# Designing a minibinder against a YraN family protein

This site on a YraN family protein from Paracoccaceae asks a binder to satisfy several kinds of chemistry at once. A nonpolar patch rich in phenylalanine lies between an arginine on one side and a mixed cluster of acidic and basic residues on the other. Covering the patch means also accommodating those charges, which are costly to take out of water without a partner.

Target sequence: MSGLVSYLSGLSAEQSVTMHYEARGCRTECQRWRGRHGEIDLITRDGADLVFVEVKKSKDFLRAAERVTRAQVQRIQATIFEFLEAQPNGQLTPFRFDVALVNAKGEMQIIENALAY

Starting binder sequence: MSEELKKELEELEERFEEEASEFDERLKEEIGDTADGKHIIRAFQSFRFRAQSLFWKAEDALQ

Here is the predicted structure of the unmutated complex.
């Protein structure tokens, strides 16, 4: 789903991102999953692999690339590892962490495998 | 304090990230077009994610 369609339809940033991954063939596992250490905005599957997605609303994509702080990543890491405990392969489950940036116009940029520094 | 150990940890983390990044690129180039290759690459990326968490925890413990 393009950002223009999402903007015109009034979808939330999180719903827009969810539909983006579904259009690419991913299967939504959970939205707004809450663990003991925090919340994951979207958990989806790309085949057998899990994709954990943090959705960020941003006016400027250049600045948004710098917004994932170390503290935020550590909280997300703990939450991801908690989710993995319940998976059949546990901590050996292959996964990736993405950041989806969405602006007020509904435009979207995906930063795949986002590791903060 | 453990100033020498803290420095050694920071240097190890930096070297790990440099070498892991280079290896990730090699994996993508060599096996990135196969289903098995993509799975292996994802597993390595997961490993890098876990390693980062451990480096940061160790750094925090040495503060």
């Amino acid at each position: 789903m393009s950002g223009l369609v999402s903007y015109l339809s009034g979808l939330s940033a999180e719903q827009s991102v969810t539909m983006h991954y579904e259009a690419r063939g991913c299967r939504t596992e959970c939205q707004r999953w809450r663990g003991r250490h925090g919340e994951i905005d979207l958990i989806t599957r790309d085949g057998a692999d899990l994709v954990f997605v943090e959705v960020k609303k941003s006016k400027d994509f250049l600045r948004a690339a710098e917004r994932v702080t170390r503290a935020q990543v550590q909280r997300i890491q703990a939450t991801i590892f908690e989710f993995l405990e319940a998976q059949p392969n546990g901590q050996l489950t292959p996964f990736r962490f993405d950041v989806a940036l969405v602006n007020a116009k509904g435009e979207m940029q995906i930063i795949e495998n986002a590791l903060a520094y | 304090m453990s100033e020498e150990l803290k420095k050694e940890l920071e240097e190890l983390e930096e070297r790990f990230e440099e070498e892991a990044s280079e290896f990730d690129e090699r994996l993508k180039e060599e096996i990135g077009d196969t289903a098995d290759g993509k799975h292996i690459i994802r597993a390595f990326q997961s490993f890098r994610f876990r390693a980062q968490s451990l480096f940061w925890k160790a750094e925090d413990a040495l503060q």

The 63-residue binder meets the target mainly through its second helix. All structures and changes in binding here are computed, not measured. Each variant is made from the baseline, the best design so far, and compared with it.

## The nonpolar patch and its rim

The first variant combines Q45N and R50N. Binder Q45 rests against target N113, while binder R50 lies on target F81 and Q91 and hydrogen-bonds to the Q91 backbone. For this variant, we'd expect binding to be weaker than the baseline's. No reliable pose emerges. Asparagine is shorter than either original residue and may fall short of their partners, though the two effects cannot be separated.

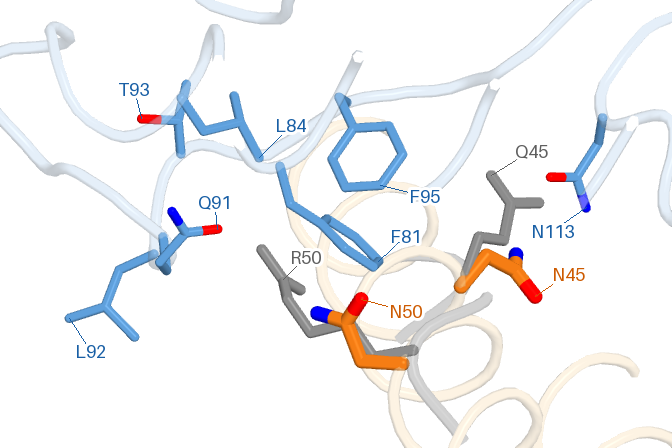
R50N and Q45N laid onto the baseline pose, with old side chains in gray, new ones in orange and target residues, including F81, Q91 and N113, in blue. The close-ups each come from a single predicted structure, whose polar contacts are dashed; the text follows the consensus of the predictions, so the two can differ.

Q45H comes paired with W56K. Besides changing the neighbor of target N113, this replaces a tryptophan that covers target R70, V73, Q74 and A116 and makes a backbone hydrogen bond to R70. The variant is annotated in the prediction as affinity-lowering. Its placement is uncertain. Lysine may be repelled by target R70, but the histidine could also contribute.

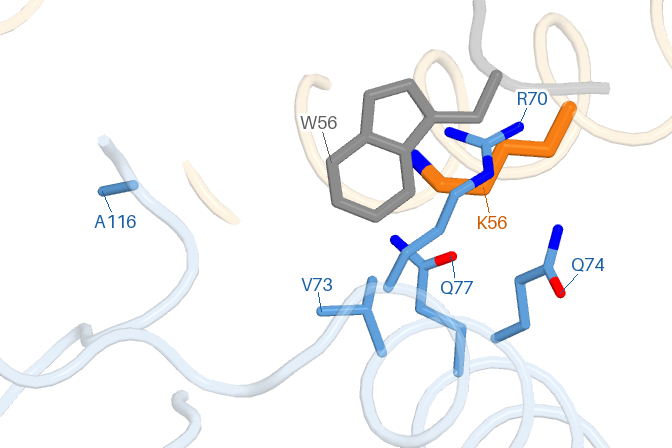
W56K beside target R70, V73, Q74 and A116.

W56E replaces the same tryptophan on its own, next to target R70 and V73. By the model's reckoning, this variant is a weaker binder than the baseline. It has no dependable pose. Glutamate could in principle pair with the arginine, so the result suggests that nonpolar coverage matters more here than complementary charge.

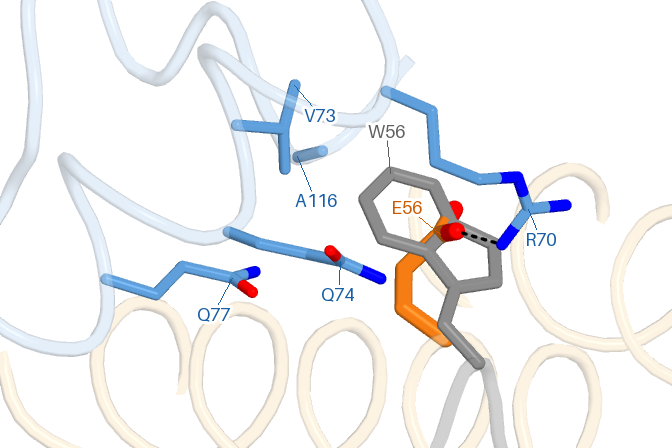
W56E beside target R70, V73, Q74 and A116.

S53R changes a small binder residue that sits against target F81. We'd expect this variant to bind less tightly than the baseline. The new contacts are unresolved, but arginine plausibly needs more room than the gap between the binder and target helices provides.

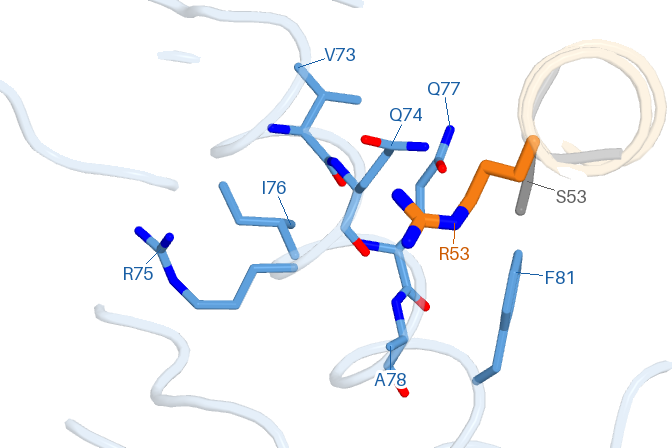
S53R laid onto the baseline pose, near target Q74, Q77 and F81.

S46L changes another serine, this one in contact with target F95. Variant S46L is predicted to be affinity-lowering, and the model cannot place it with confidence. Leucine generally suits an aromatic neighbor, so its bulk is a likelier problem than its nonpolar character.

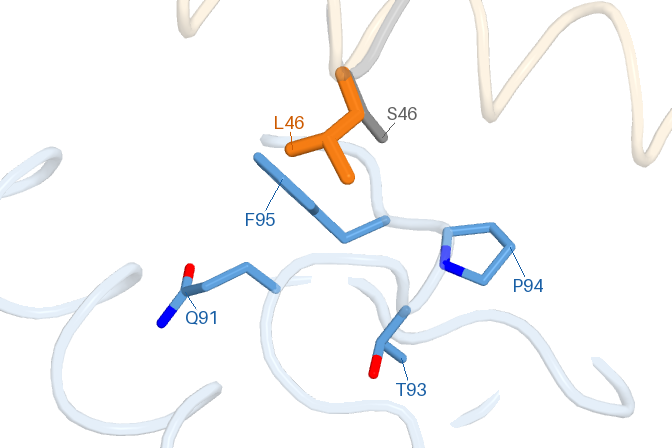
S46L laid onto the baseline pose, near target P94 and F95.

## The charged ends and nearby polar contacts

H39L replaces a histidine that hydrogen-bonds to target D49 and leans on target P94. The model rates this variant a weaker binder than the baseline and gives it no trustworthy pose. Leucine might still cover the proline, but its side chain cannot donate a hydrogen bond, which may leave the aspartate less well satisfied.

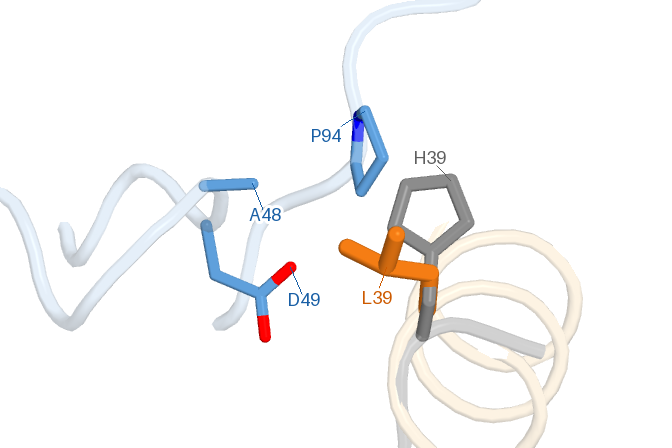
H39L with target A48, D49 and P94.

R42W and R50V remove two binder arginines together. R42 forms salt bridges with target D46 and D49 and lies along target P94, F95 and R96, while R50 contacts target F81 and Q91. For this pair, we'd expect weaker binding than the baseline's. The bound geometry is unclear. Tryptophan may fit poorly among the charges, or valine may be too short to reach the target loop.

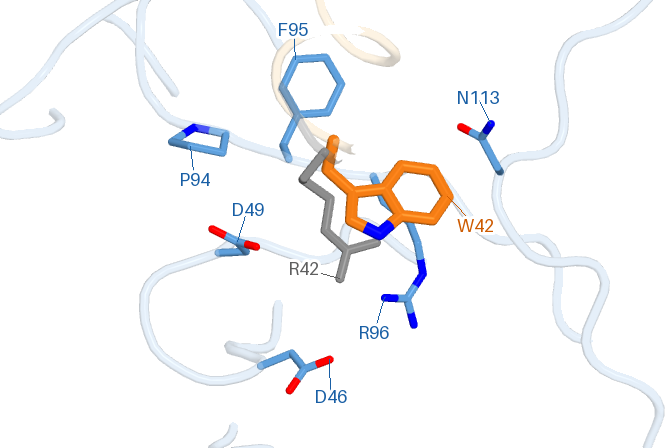
R42W laid onto the baseline pose, near target D46, D49 and R96.

Q45I and Q52F make two binder glutamines nonpolar. Q45 touches target N113, and Q52 hydrogen-bonds to target Q77 and the backbone of target A116. The prediction marks this variant as affinity-lowering, without settling on a pose. Losing polar partners at the rim is a reasonable explanation, although neither edit is isolated.

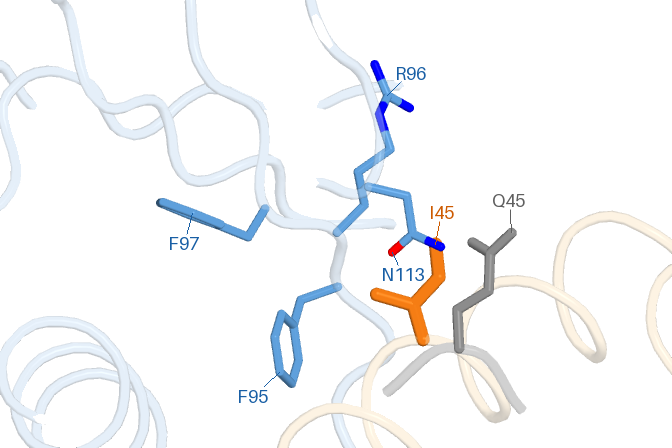
Q45I laid onto the baseline pose, near target R96, F97 and N113.

E59R reverses the charge of a binder residue that forms a salt bridge with target R70. By the model's reckoning, the variant binds more weakly than the baseline. Its contacts cannot be read reliably, but the edit probably turns an attraction into a repulsion. The starting design remains the baseline.

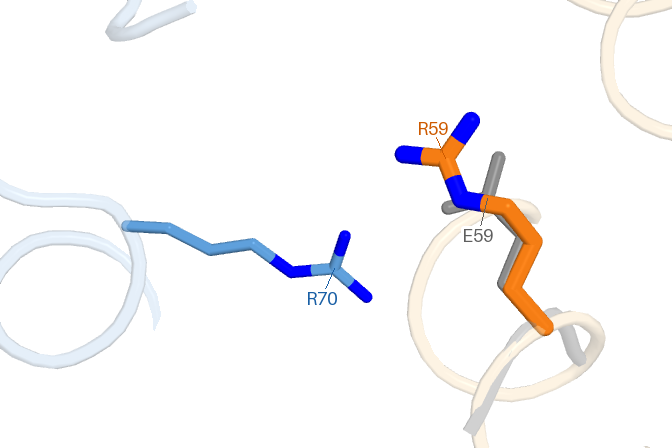
E59R laid onto the baseline pose, with target R70.

R42Y replaces the arginine that bridges to target D46 and D49 and also sits close to the like charge of target R96. For this variant, we'd expect binding to be far stronger than the baseline's. Binder Y42 hydrogen-bonds to target D46 and R96 and packs against both, as well as target D49, V51, P94 and F95. Nearby, binder K38 gains a salt bridge with target D46, and binder H39 settles against target D49.

Tyrosine likely relieves the repulsion while offering a ring for packing and a hydroxyl that can both donate and accept hydrogen bonds. Tryptophan also removes the charge, but it is larger and lacks that hydroxyl, and its pairing with R50V clouds the comparison. R42Y is carried forward.

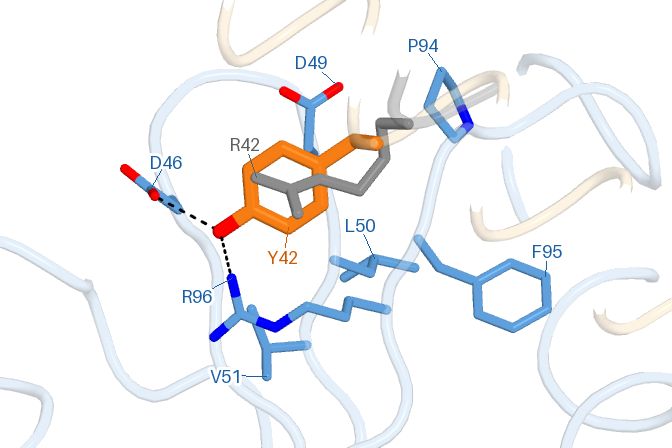
R42Y among target D46, D49, V51, P94, F95 and R96.

## Around target F81 and F95

S46I is combined with R50N. In the new baseline, binder S46 touches target P94 and F95, with a backbone-to-backbone hydrogen bond to F95. Binder R50 lies on target F81 and hydrogen-bonds to both the side chain and backbone of target Q91. The variant is predicted to be strongly affinity-lowering, and no convincing pose is found. Isoleucine may crowd a close approach, as suspected for leucine, while asparagine may again lack reach.

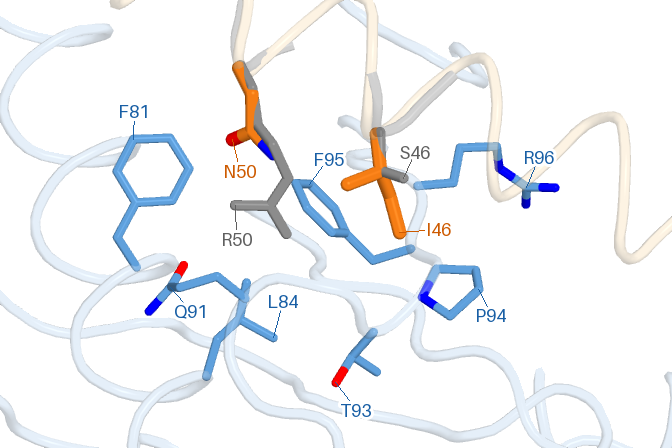
S46I and R50N laid onto the baseline pose, near target F81, Q91, P94 and F95.

D24G and F49H alter both binder helices. D24, in helix 1, only grazes target N113, whereas F49 nestles among target Q77, I80, F81, F95, F97 and L115. The model makes this variant a far weaker binder than the baseline and leaves its placement in doubt. A smaller, polar ring probably suits the nonpolar patch poorly, but glycine could also destabilize helix 1.

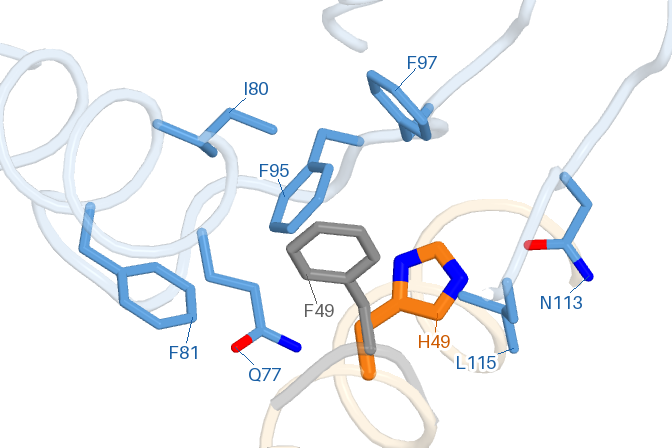
F49H laid onto the baseline pose, among target I80, F81, F95, F97 and L115.

R48H and R50H exchange two binder arginines for histidines. R48 makes only glancing contact with target N113, and R50 engages target F81 and Q91. Here we'd expect stronger binding than the baseline's. Binder H48 now rests on target A116. Binder H50 packs against target F81 and Q91 and keeps the hydrogen bond to the Q91 backbone, though not to its side chain. Binder E17 loses contact with target Y117.

Histidine may combine flat packing and hydrogen bonding at position 50 in a way that asparagine and valine cannot. The gain could come from either edit, however, and both join the baseline.

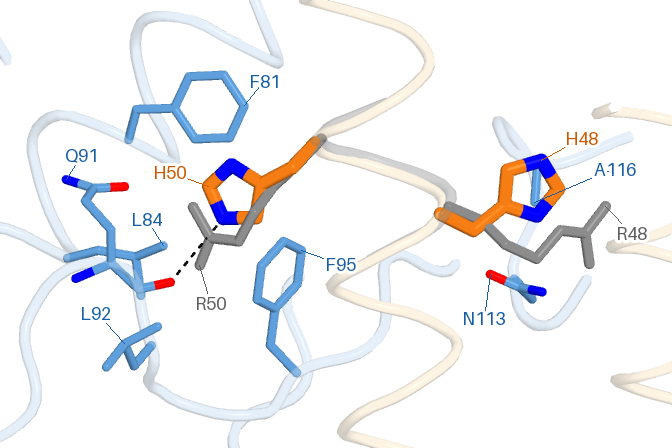
R48H and R50H with target F81, Q91, N113 and A116.

## Along the target helix

W56M replaces the tryptophan that now lies over target R70, V73 and Q74, with its backbone hydrogen bond to R70. Variant W56M is computed to be affinity-enhancing. Methionine keeps these contacts, while binder D60 gains a hydrogen bond to target Q74 and binder Q52 loses one to target Q77. A slimmer, flexible side chain may let the helices settle differently while preserving nonpolar coverage that lysine and glutamate supply poorly. W56M is carried forward.

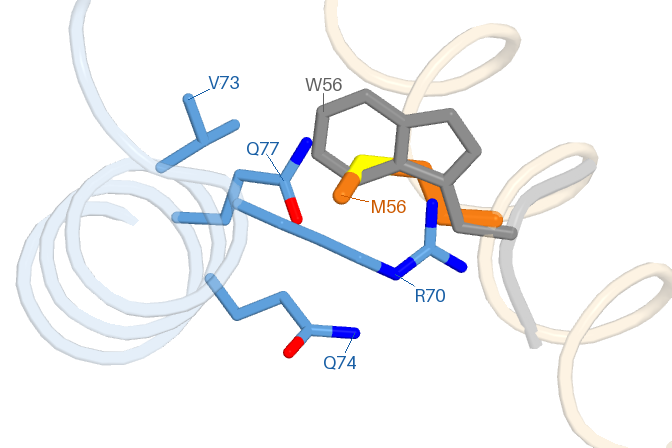
W56M with target R70, V73, Q74 and Q77.

Q52L changes a glutamine that by now just brushes target Q77 and L115. By the model's reckoning, this variant is a far weaker binder than the baseline. It yields no reliable pose, and the glutamine's light contacts do not explain so large a loss. Together with the earlier variant containing Q52F, it hints that this position prefers a polar residue.

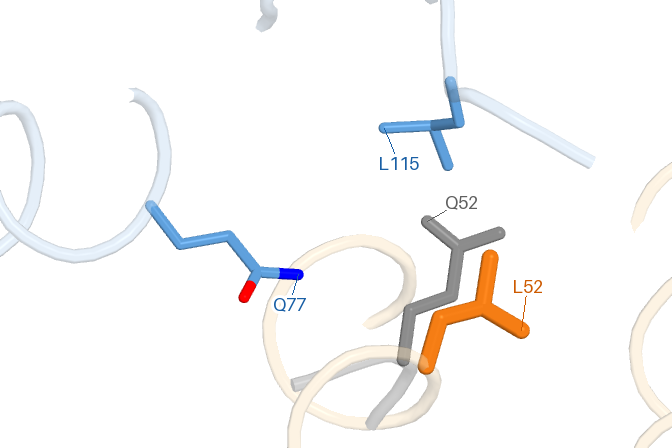
Q52L laid onto the baseline pose, near target Q77 and L115.

S53G removes the small side chain that touches target F81. For this variant, we'd expect binding to be far weaker than the baseline's. Its bound arrangement is uncertain. Glycine may both open a gap and loosen the binder helix. Since arginine also fares poorly here, the position seems to need a side chain, but a compact one.

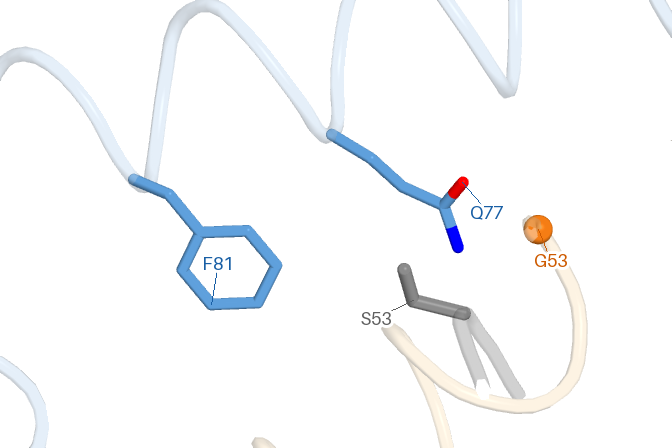
S53G beside target Q77 and F81.

## The whole interface

The best design overall carries R42Y, R48H, R50H and W56M. It is predicted to bind far better than the starting design, and its interface is modelled with confidence. In that structure, binder E17 again touches target Y117.

Final binder sequence: MSEELKKELEELEERFEEEASEFDERLKEEIGDTADGKHIIYAFQSFHFHAQSLFMKAEDALQ

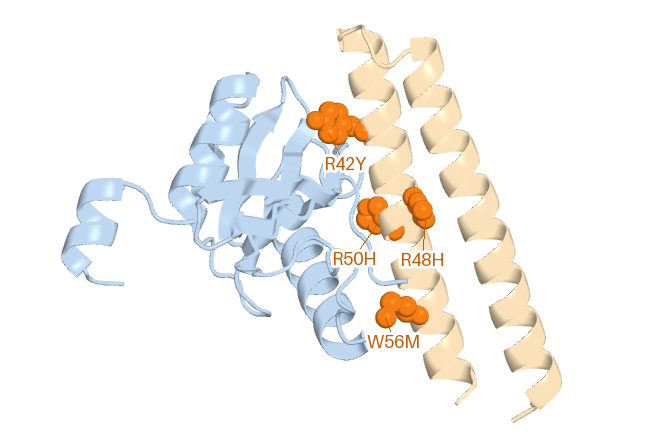
The final complex, with the target in pale blue, the binder in pale orange and the side chains changed by R42Y, R48H, R50H and W56M as orange spheres.

## What this target wants from a binder

At the center, the predictions favor a helix that sets a nonpolar ring, binder F49, against target I80, F81, F95 and F97. Small serines flank it at binder positions 46 and 53. Binder position 50 appears to need both packing on target F81 and a hydrogen bond to the target Q91 backbone, and histidine is favored there when paired with histidine at 48.

At the mixed-charge end, the clearest predicted gain comes from tyrosine at binder position 42, a neutral residue that links target D46 and R96. Binder K38 and H39 supply further partners for the target's aspartates. At the other end, the predictions favor flexible, nonpolar methionine at binder position 56, with acidic E59 and D60 facing target R70.

The predictions argue against bulk at binder positions 46 and 53, glycine at 53, charge at 56, a positive residue at 59, and leucine in place of the polar residues at 39 and 52. Replacing binder F49 or Q45, or putting asparagine or valine at 50, also looks unfavorable, though that evidence comes only from paired edits.